Interviewer: The target, an ASCH domain-containing protein from Alphaproteobacteria, reads: MNIALKAGLWYAYGRDARQDIQSRTTFQAVIAGERVSTTRFLSWPGHRRWAALKPGDLVRLYADRDMKGNSLVVEIESSRDINLATCSEELIQLWSRCEGWSVSKGRGLGKALGPALWLRHKLVHVDPQTAPAQASLF

The starting binder, a 79-residue minibinder, reads: MTEEQLEAIIEAIAEMALEAFDEKFPGNKSYSREKVYDALEKEVRKNSPEIDSMTREEIIKLAKNLASAKIIIDYEKKQ

Predicted starting complex, target first:
Amino acid sequence: MNIALKAGLWYAYGRDARQDIQSRTTFQAVIAGERVSTTRFLSWPGHRRWAALKPGDLVRLYADRDMKGNSLVVEIESSRDINLATCSEELIQLWSRCEGWSVSKGRGLGKALGPALWLRHKLVHVDPQTAPAQASLF
Amino acid sequence: MTEEQLEAIIEAIAEMALEAFDEKFPGNKSYSREKVYDALEKEVRKNSPEIDSMTREEIIKLAKNLASAKIIIDYEKKQ
């Protein structure tokens, strides 16, 4: 599969069950359809690579920063600026549903890091995994 | 600041630090994400009373300082 942007983007951040929280990694949340957007703060050095993406571009995202093993492909649907600290309640509630993070987390991030680029995306493909062992439970 | 907001800030700082680290030291991918988060969480919580009063520029500077190989390498040496 061709990628509009090179495999220099990785995605799988997120704290999961290490804190006795029922959360999923970012990668798992995208696969589950629970996360359909990403937020890249303008203060952050890597944001320019995301800012070059246009609607229709295909991007390969990796579960781990070594960019080997599990990956998926998303199609960029839209890109816009957002200020999570100051944007309307309606906008941050939409962001919360798309990002899979609470409004409270969003407001905190916006206060701490300032304006961001917000990209909505659609899952196109998940690379095959090792054959599932659970298929033999019957 | 709530624990939820602090957790989100820790995650954002860790992401910034790992991206900056990878740009500075391309090819050095030996660190696990989990260990990096733990090390950075420890450093952020050490500055937690101050982070509420820090400006955006100061938080970015903290993230860049934590992106230095020293923090990540020191954490790996403890394992």

Where do they meet?

Designer: The binder's first helix runs from the target helix bearing Ser104 and Ala112, past target Trp44, to the loop holding Arg65. Its other helices reach target Tyr13, Arg15 and Leu113. All structures and outcomes here come from computation, not measurement.

Interviewer: Binder Gln5 hydrogen-bonds to target Ser104's backbone and rests on Gly108. True or false: with Q5E, predicted binding falls below that of our template, the best design so far.

Designer: True, it is weaker, with no reliable placement. Glutamate cannot donate a hydrogen bond as the amide can, which may explain it.

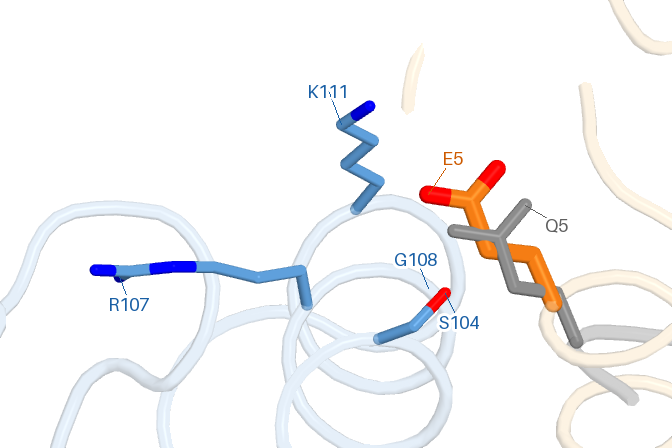
Q5E near target Ser104 and Gly108, with the old side chain gray, the new orange and target residues blue. In every panel, a dashed line is a polar contact in that particular model; the text goes by what most predictions agree on, which may be fewer bonds.

Interviewer: Binder Arg33 lies against target Tyr13, and binder Arg56 against Leu113 and Gly114. Is the R33K, R56Q mutant predicted to bind better?

Designer: Yes, and it becomes the template. Lys33 adds a hydrogen bond to target Tyr13's backbone, while Gln56 bonds to the backbones of target Gly110 and Lys111. Either swap could be responsible.

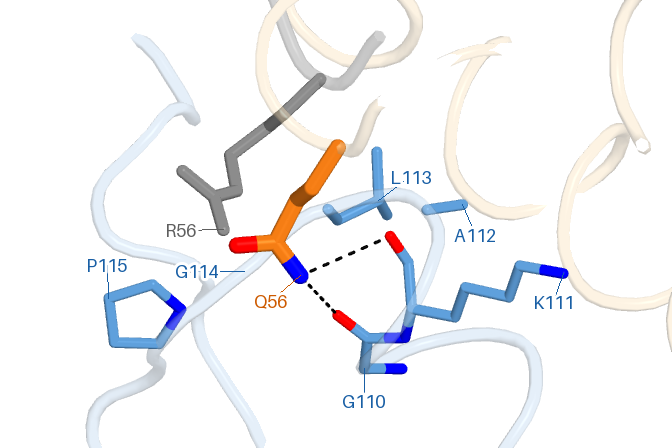
R56Q beside target Gly110, Lys111 and Gly114.

Interviewer: Binder Glu19 forms a salt bridge with target Arg40. What is E19K's predicted effect?

Designer: Negative, strongly. The mutant finds no dependable pose, probably because lysine brings positive charge toward an arginine.

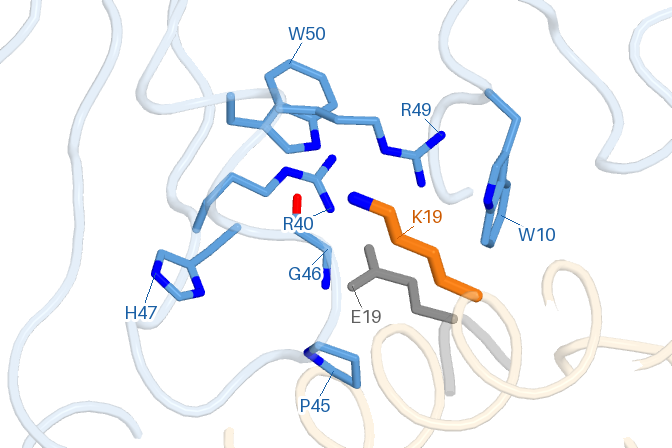
E19K overlaid on the template's pose, near target Arg40 and Pro45.

Interviewer: Binder Glu15 sits against target Trp44. How would E15Q change the modelled interaction?

Designer: It would strengthen it greatly, so we keep it. Gln15 touches target Trp10 as well as Trp44, and binder Ala12 gains a backbone hydrogen bond to Trp44. A neutral amide is probably easier than a charge to bury among aromatic rings.

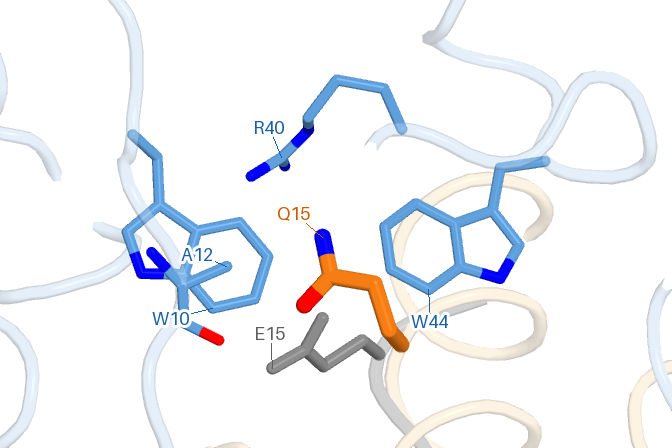
E15Q with target Trp10 and Trp44.

Interviewer: Binder Asp22 pairs with target Arg65. True or false: D22A lowers predicted binding.

Designer: True, sharply. Alanine only grazes the arginine, and binder Glu23's salt bridge to target Arg48 also disappears. Losing those charge pairs is the likely cost.

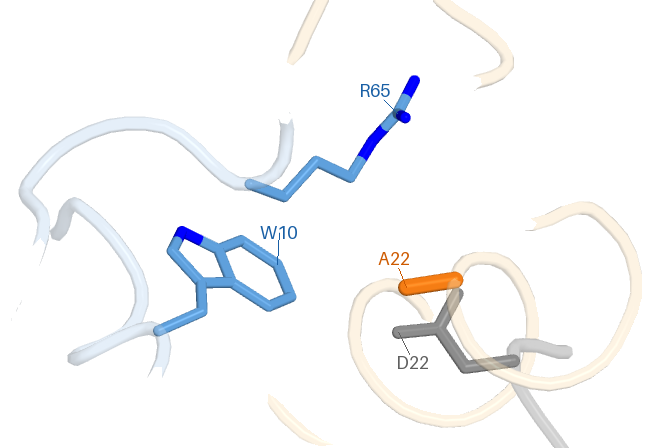
D22A near target Trp10 and Arg65.

Interviewer: Besides that bridge to target Arg48, binder Glu23 touches Pro45. Is E23K predicted to be the better binder?

Designer: No, far worse, and its placement is uncertain. Reversing the charge presumably turns attraction to the arginine into repulsion.

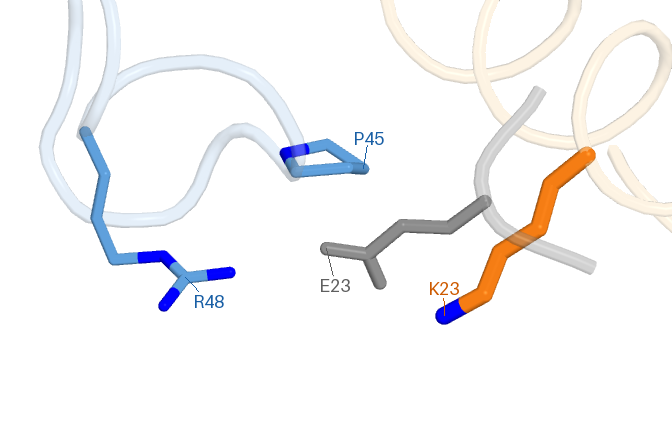
E23K beside target Pro45 and Arg48.

Interviewer: Binder Ala8 contacts target Lys105 and Leu109, while binder Ala12 meets Trp44 and Leu113. What is the predicted effect of A8E with A12Y?

Designer: Negative. Glu8 bridges to target Lys105, and Tyr12 reaches target Tyr13, Phe41, Trp101 and Leu109. But the binder shifts, losing hydrogen bonds from its Glu4 and Gln5. The ring may be too bulky, though the swaps aren't separated.

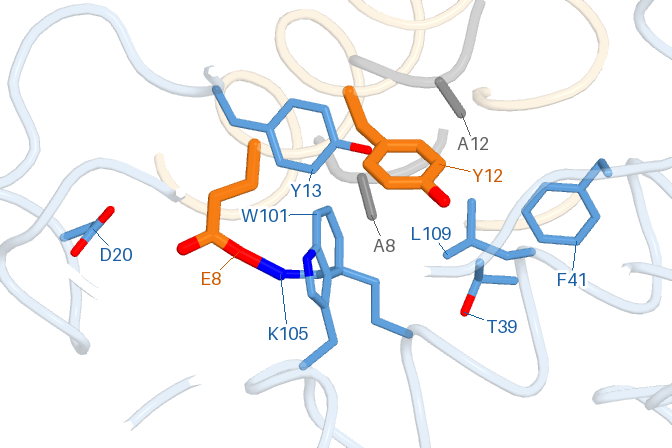
A8E and A12Y among target Phe41, Trp101, Lys105 and Leu109.

Interviewer: Back to binder Asp22 and its bridge to target Arg65. How would D22E change the modelled interaction?

Designer: It would weaken it. The bridge survives, but binder Leu18 and Tyr31 lose Arg65, and binder Glu23 loses target Arg48. Length seems to matter as well as charge.

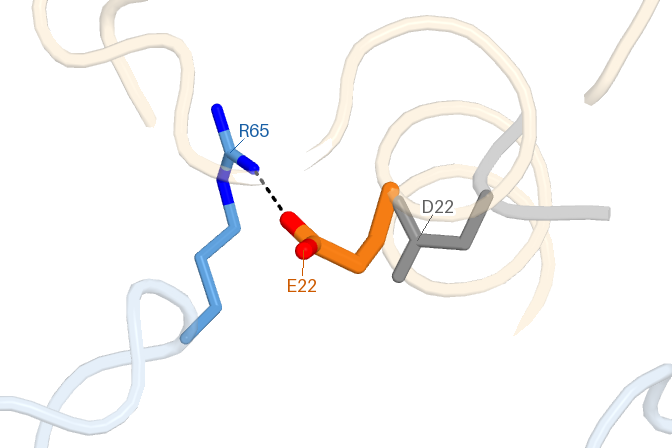
D22E with target Arg65.

Interviewer: Binder Gln5 contacts target Ser104 and Gly108, and binder Ile9 covers Gly108 and Ala112. True or false: Q5Y with I9V is predicted to bind less well.

Designer: True, much less, with no trustworthy pose. Tyrosine removes the amide and valine shortens the reach; either might spoil the fit along that helix.

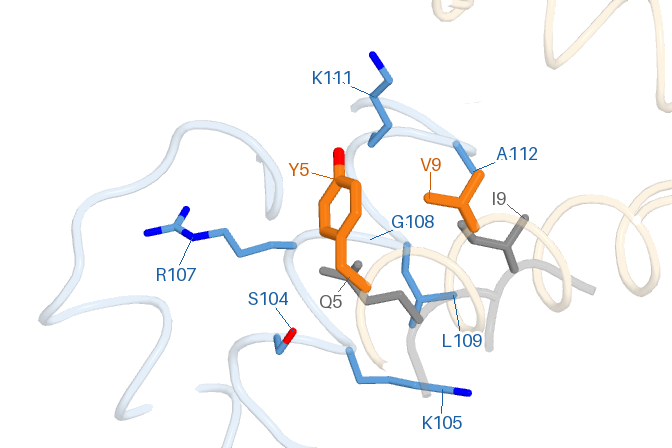
Q5Y and I9V along target Ser104, Gly108 and Ala112.

Interviewer: Binder Phe21 just brushes target Arg65. Is F21R predicted to do better?

Designer: No, far worse. Arg21 makes no lasting target contact, and binder Gln56 loses its bond to target Gly110. The contacts hardly explain so large a drop; repulsion from Arg65 is possible.

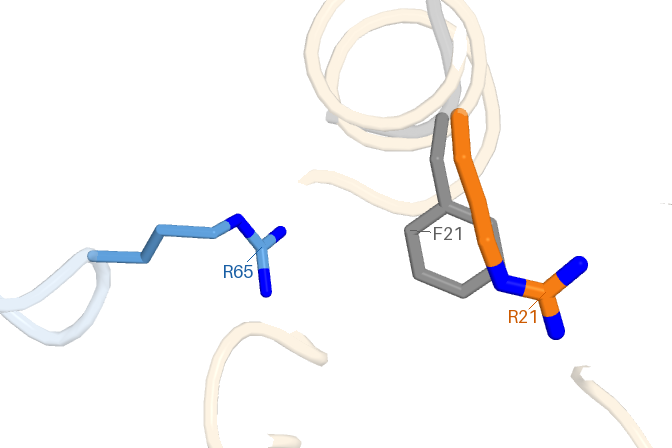
F21R near target Arg65.

Interviewer: Binder Glu34 has no consistent contact with the target. What does E34N do to predicted binding?

Designer: Hurts. Asn34 skims target Tyr13 and Arg15, and binder Glu23 loses its bridge. Perhaps negative charge helps near this arginine-rich surface even without direct contact.

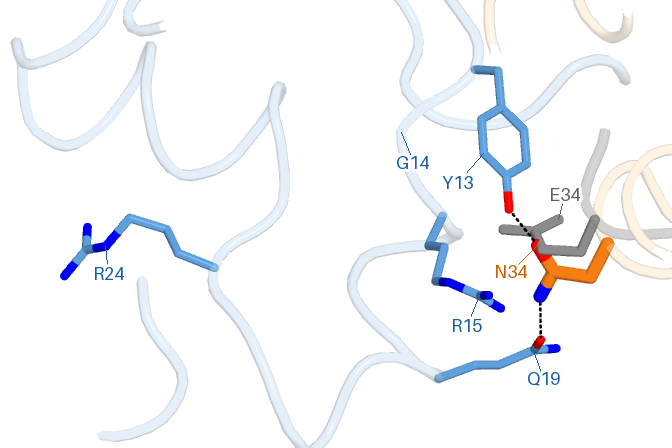
E34N near target Tyr13 and Arg15.

Interviewer: How would D22I, replacing the binder aspartate that pairs with target Arg65, change the modelled interaction?

Designer: It would weaken it severely, leaving no convincing pose. Isoleucine cannot form the bridge. With alanine and glutamate also losing, this spot appears to want a short acid.

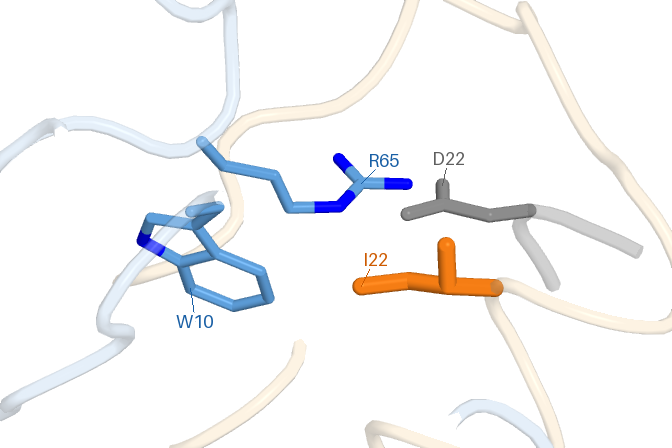
D22I overlaid on the template's pose, near target Trp10 and Arg65.

Interviewer: Binder Ala12 has a backbone bond to target Trp44 and touches Leu113. True or false: A12I alone reduces predicted binding.

Designer: True. Ile12 nestles among target Phe41, Trp101, Leu109 and Leu113, but the backbone bond goes, and binder Gln15 leaves Trp44. As with tyrosine, extra bulk may keep the helix from seating closely.

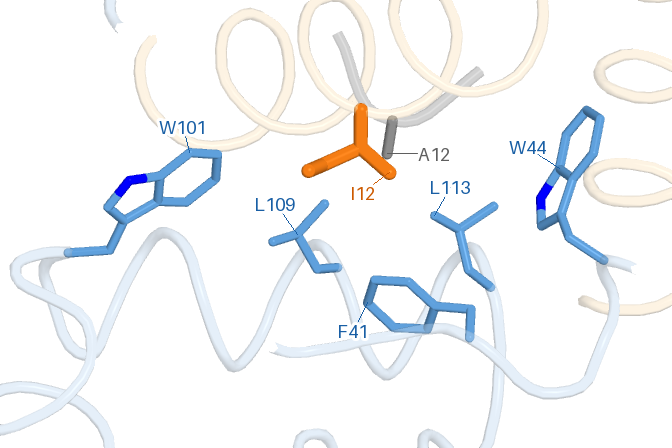
A12I among target Phe41, Trp44, Trp101, Leu109 and Leu113.

Interviewer: Binder Met16 leans on target Trp44, and binder Leu18 on Trp10 and Arg65. Is M16F with L18E predicted to bind better?

Designer: No, much worse. Phe16 keeps target Trp44 and adds Pro45, but Glu18 loses Trp10 and scarcely reaches target Tyr11 and Arg65. Lost hydrophobic packing could be the cause, though phenylalanine may share the blame.

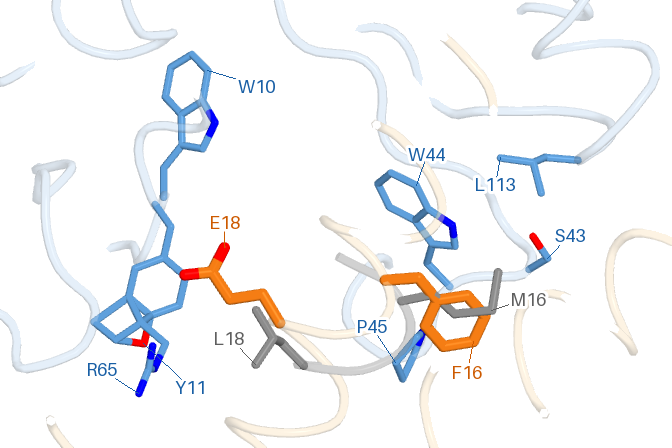
M16F and L18E with target Trp10, Trp44, Pro45 and Arg65.

Interviewer: Take binder Gln5, on target Ser104 and Gly108, and binder Leu18, on Trp10 and Arg65. What is the predicted effect of Q5E plus L18Y?

Designer: Very negative, with no settled placement. Q5E already hurt an earlier template by itself, so this says little about tyrosine.

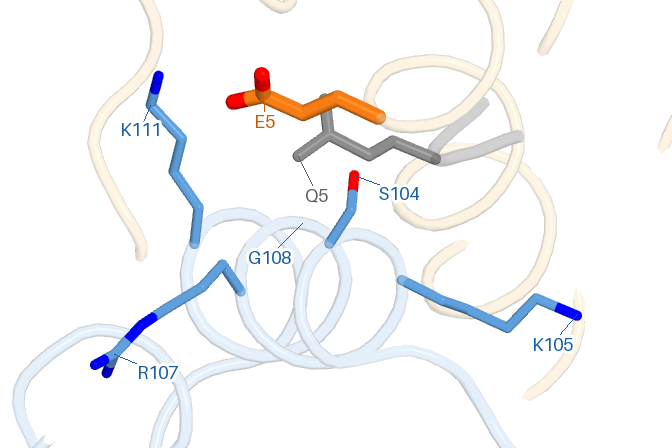
Q5E overlaid on the template's pose, near target Ser104 and Gly108.

Interviewer: How would Q5R with E34D change the modelled interaction? Binder Gln5 bonds to target Ser104, while binder Glu34 has no regular partner.

Designer: It would weaken it greatly, and the pose is unreliable. Arginine may sit badly near target Lys105 and Arg107. Every mutant lacking Gln5 fares worse, but aspartate's share here is unknown.

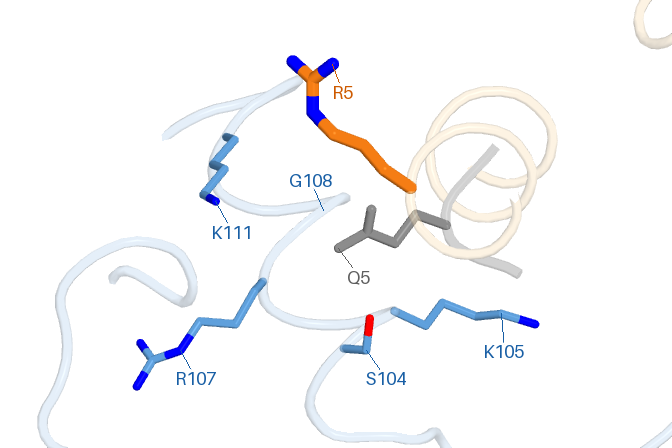
Q5R near target Ser104, Lys105 and Arg107.

Interviewer: Binder Glu11 lightly touches the target from Tyr13 through Asp16. True or false: E11K lowers predicted binding.

Designer: False; it improves greatly, and this becomes the template. Lys11 holds no steady contact itself, but the binder shifts. Its Gln15 now hydrogen-bonds to target Arg65, its Ser32 to Asp66, and its Ile9 reaches Leu109, while its Leu18 leaves Trp10 and Arg65. The gain probably comes from that repositioning, whose cause the contacts don't reveal.

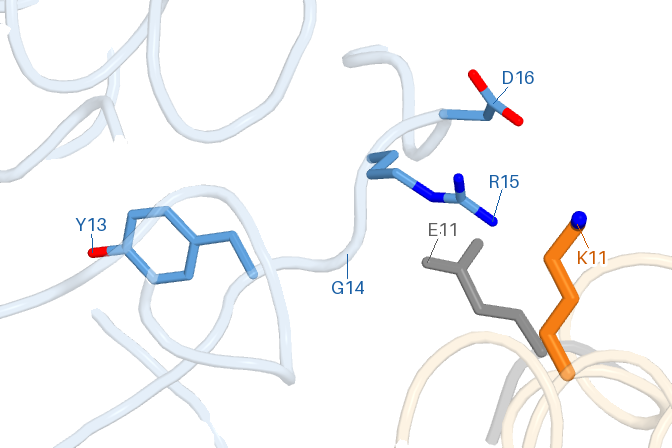
E11K near target Tyr13, Arg15 and Asp16.

Interviewer: Which design comes out best overall?

Designer: That one, combining E11K, E15Q, R33K and R56Q. It has a confidently modelled interface and is predicted to bind far better than the start. It reads: MTEEQLEAIIKAIAQMALEAFDEKFPGNKSYSKEKVYDALEKEVRKNSPEIDSMTQEEIIKLAKNLASAKIIIDYEKKQ

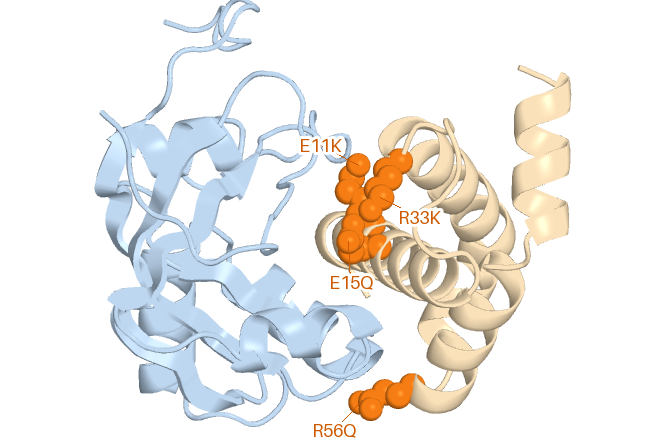
The final complex, with the target pale blue, the binder pale orange and side chains that differ from the start as orange spheres.

Interviewer: So what does this target want from a binder?

Designer: The predictions favor a closely seated first helix: Gln5 bonding to target Ser104, Ile9 against the same target helix, a small Ala12, and neutral Gln15 and Met16 against target Trp44. Lysine beats glutamate at binder position 11, apparently indirectly. Binder Lys33 and Gln56 are favored as a pair.

They also favor acids facing the target's arginines. In the final pose, binder Glu23 pairs with target Arg48, Glu34 with Arg15 and Arg65, and Asp38 with Arg15, while binder Glu19 bonds to target Gly46's backbone. Aspartate was preferred at binder position 22, though its bridge is absent after the shift.

They argue against positive charge at binder positions 19, 21 and 23, bulk at 12, and replacing Gln5. An added contact is a poor trade when it displaces the ones around it.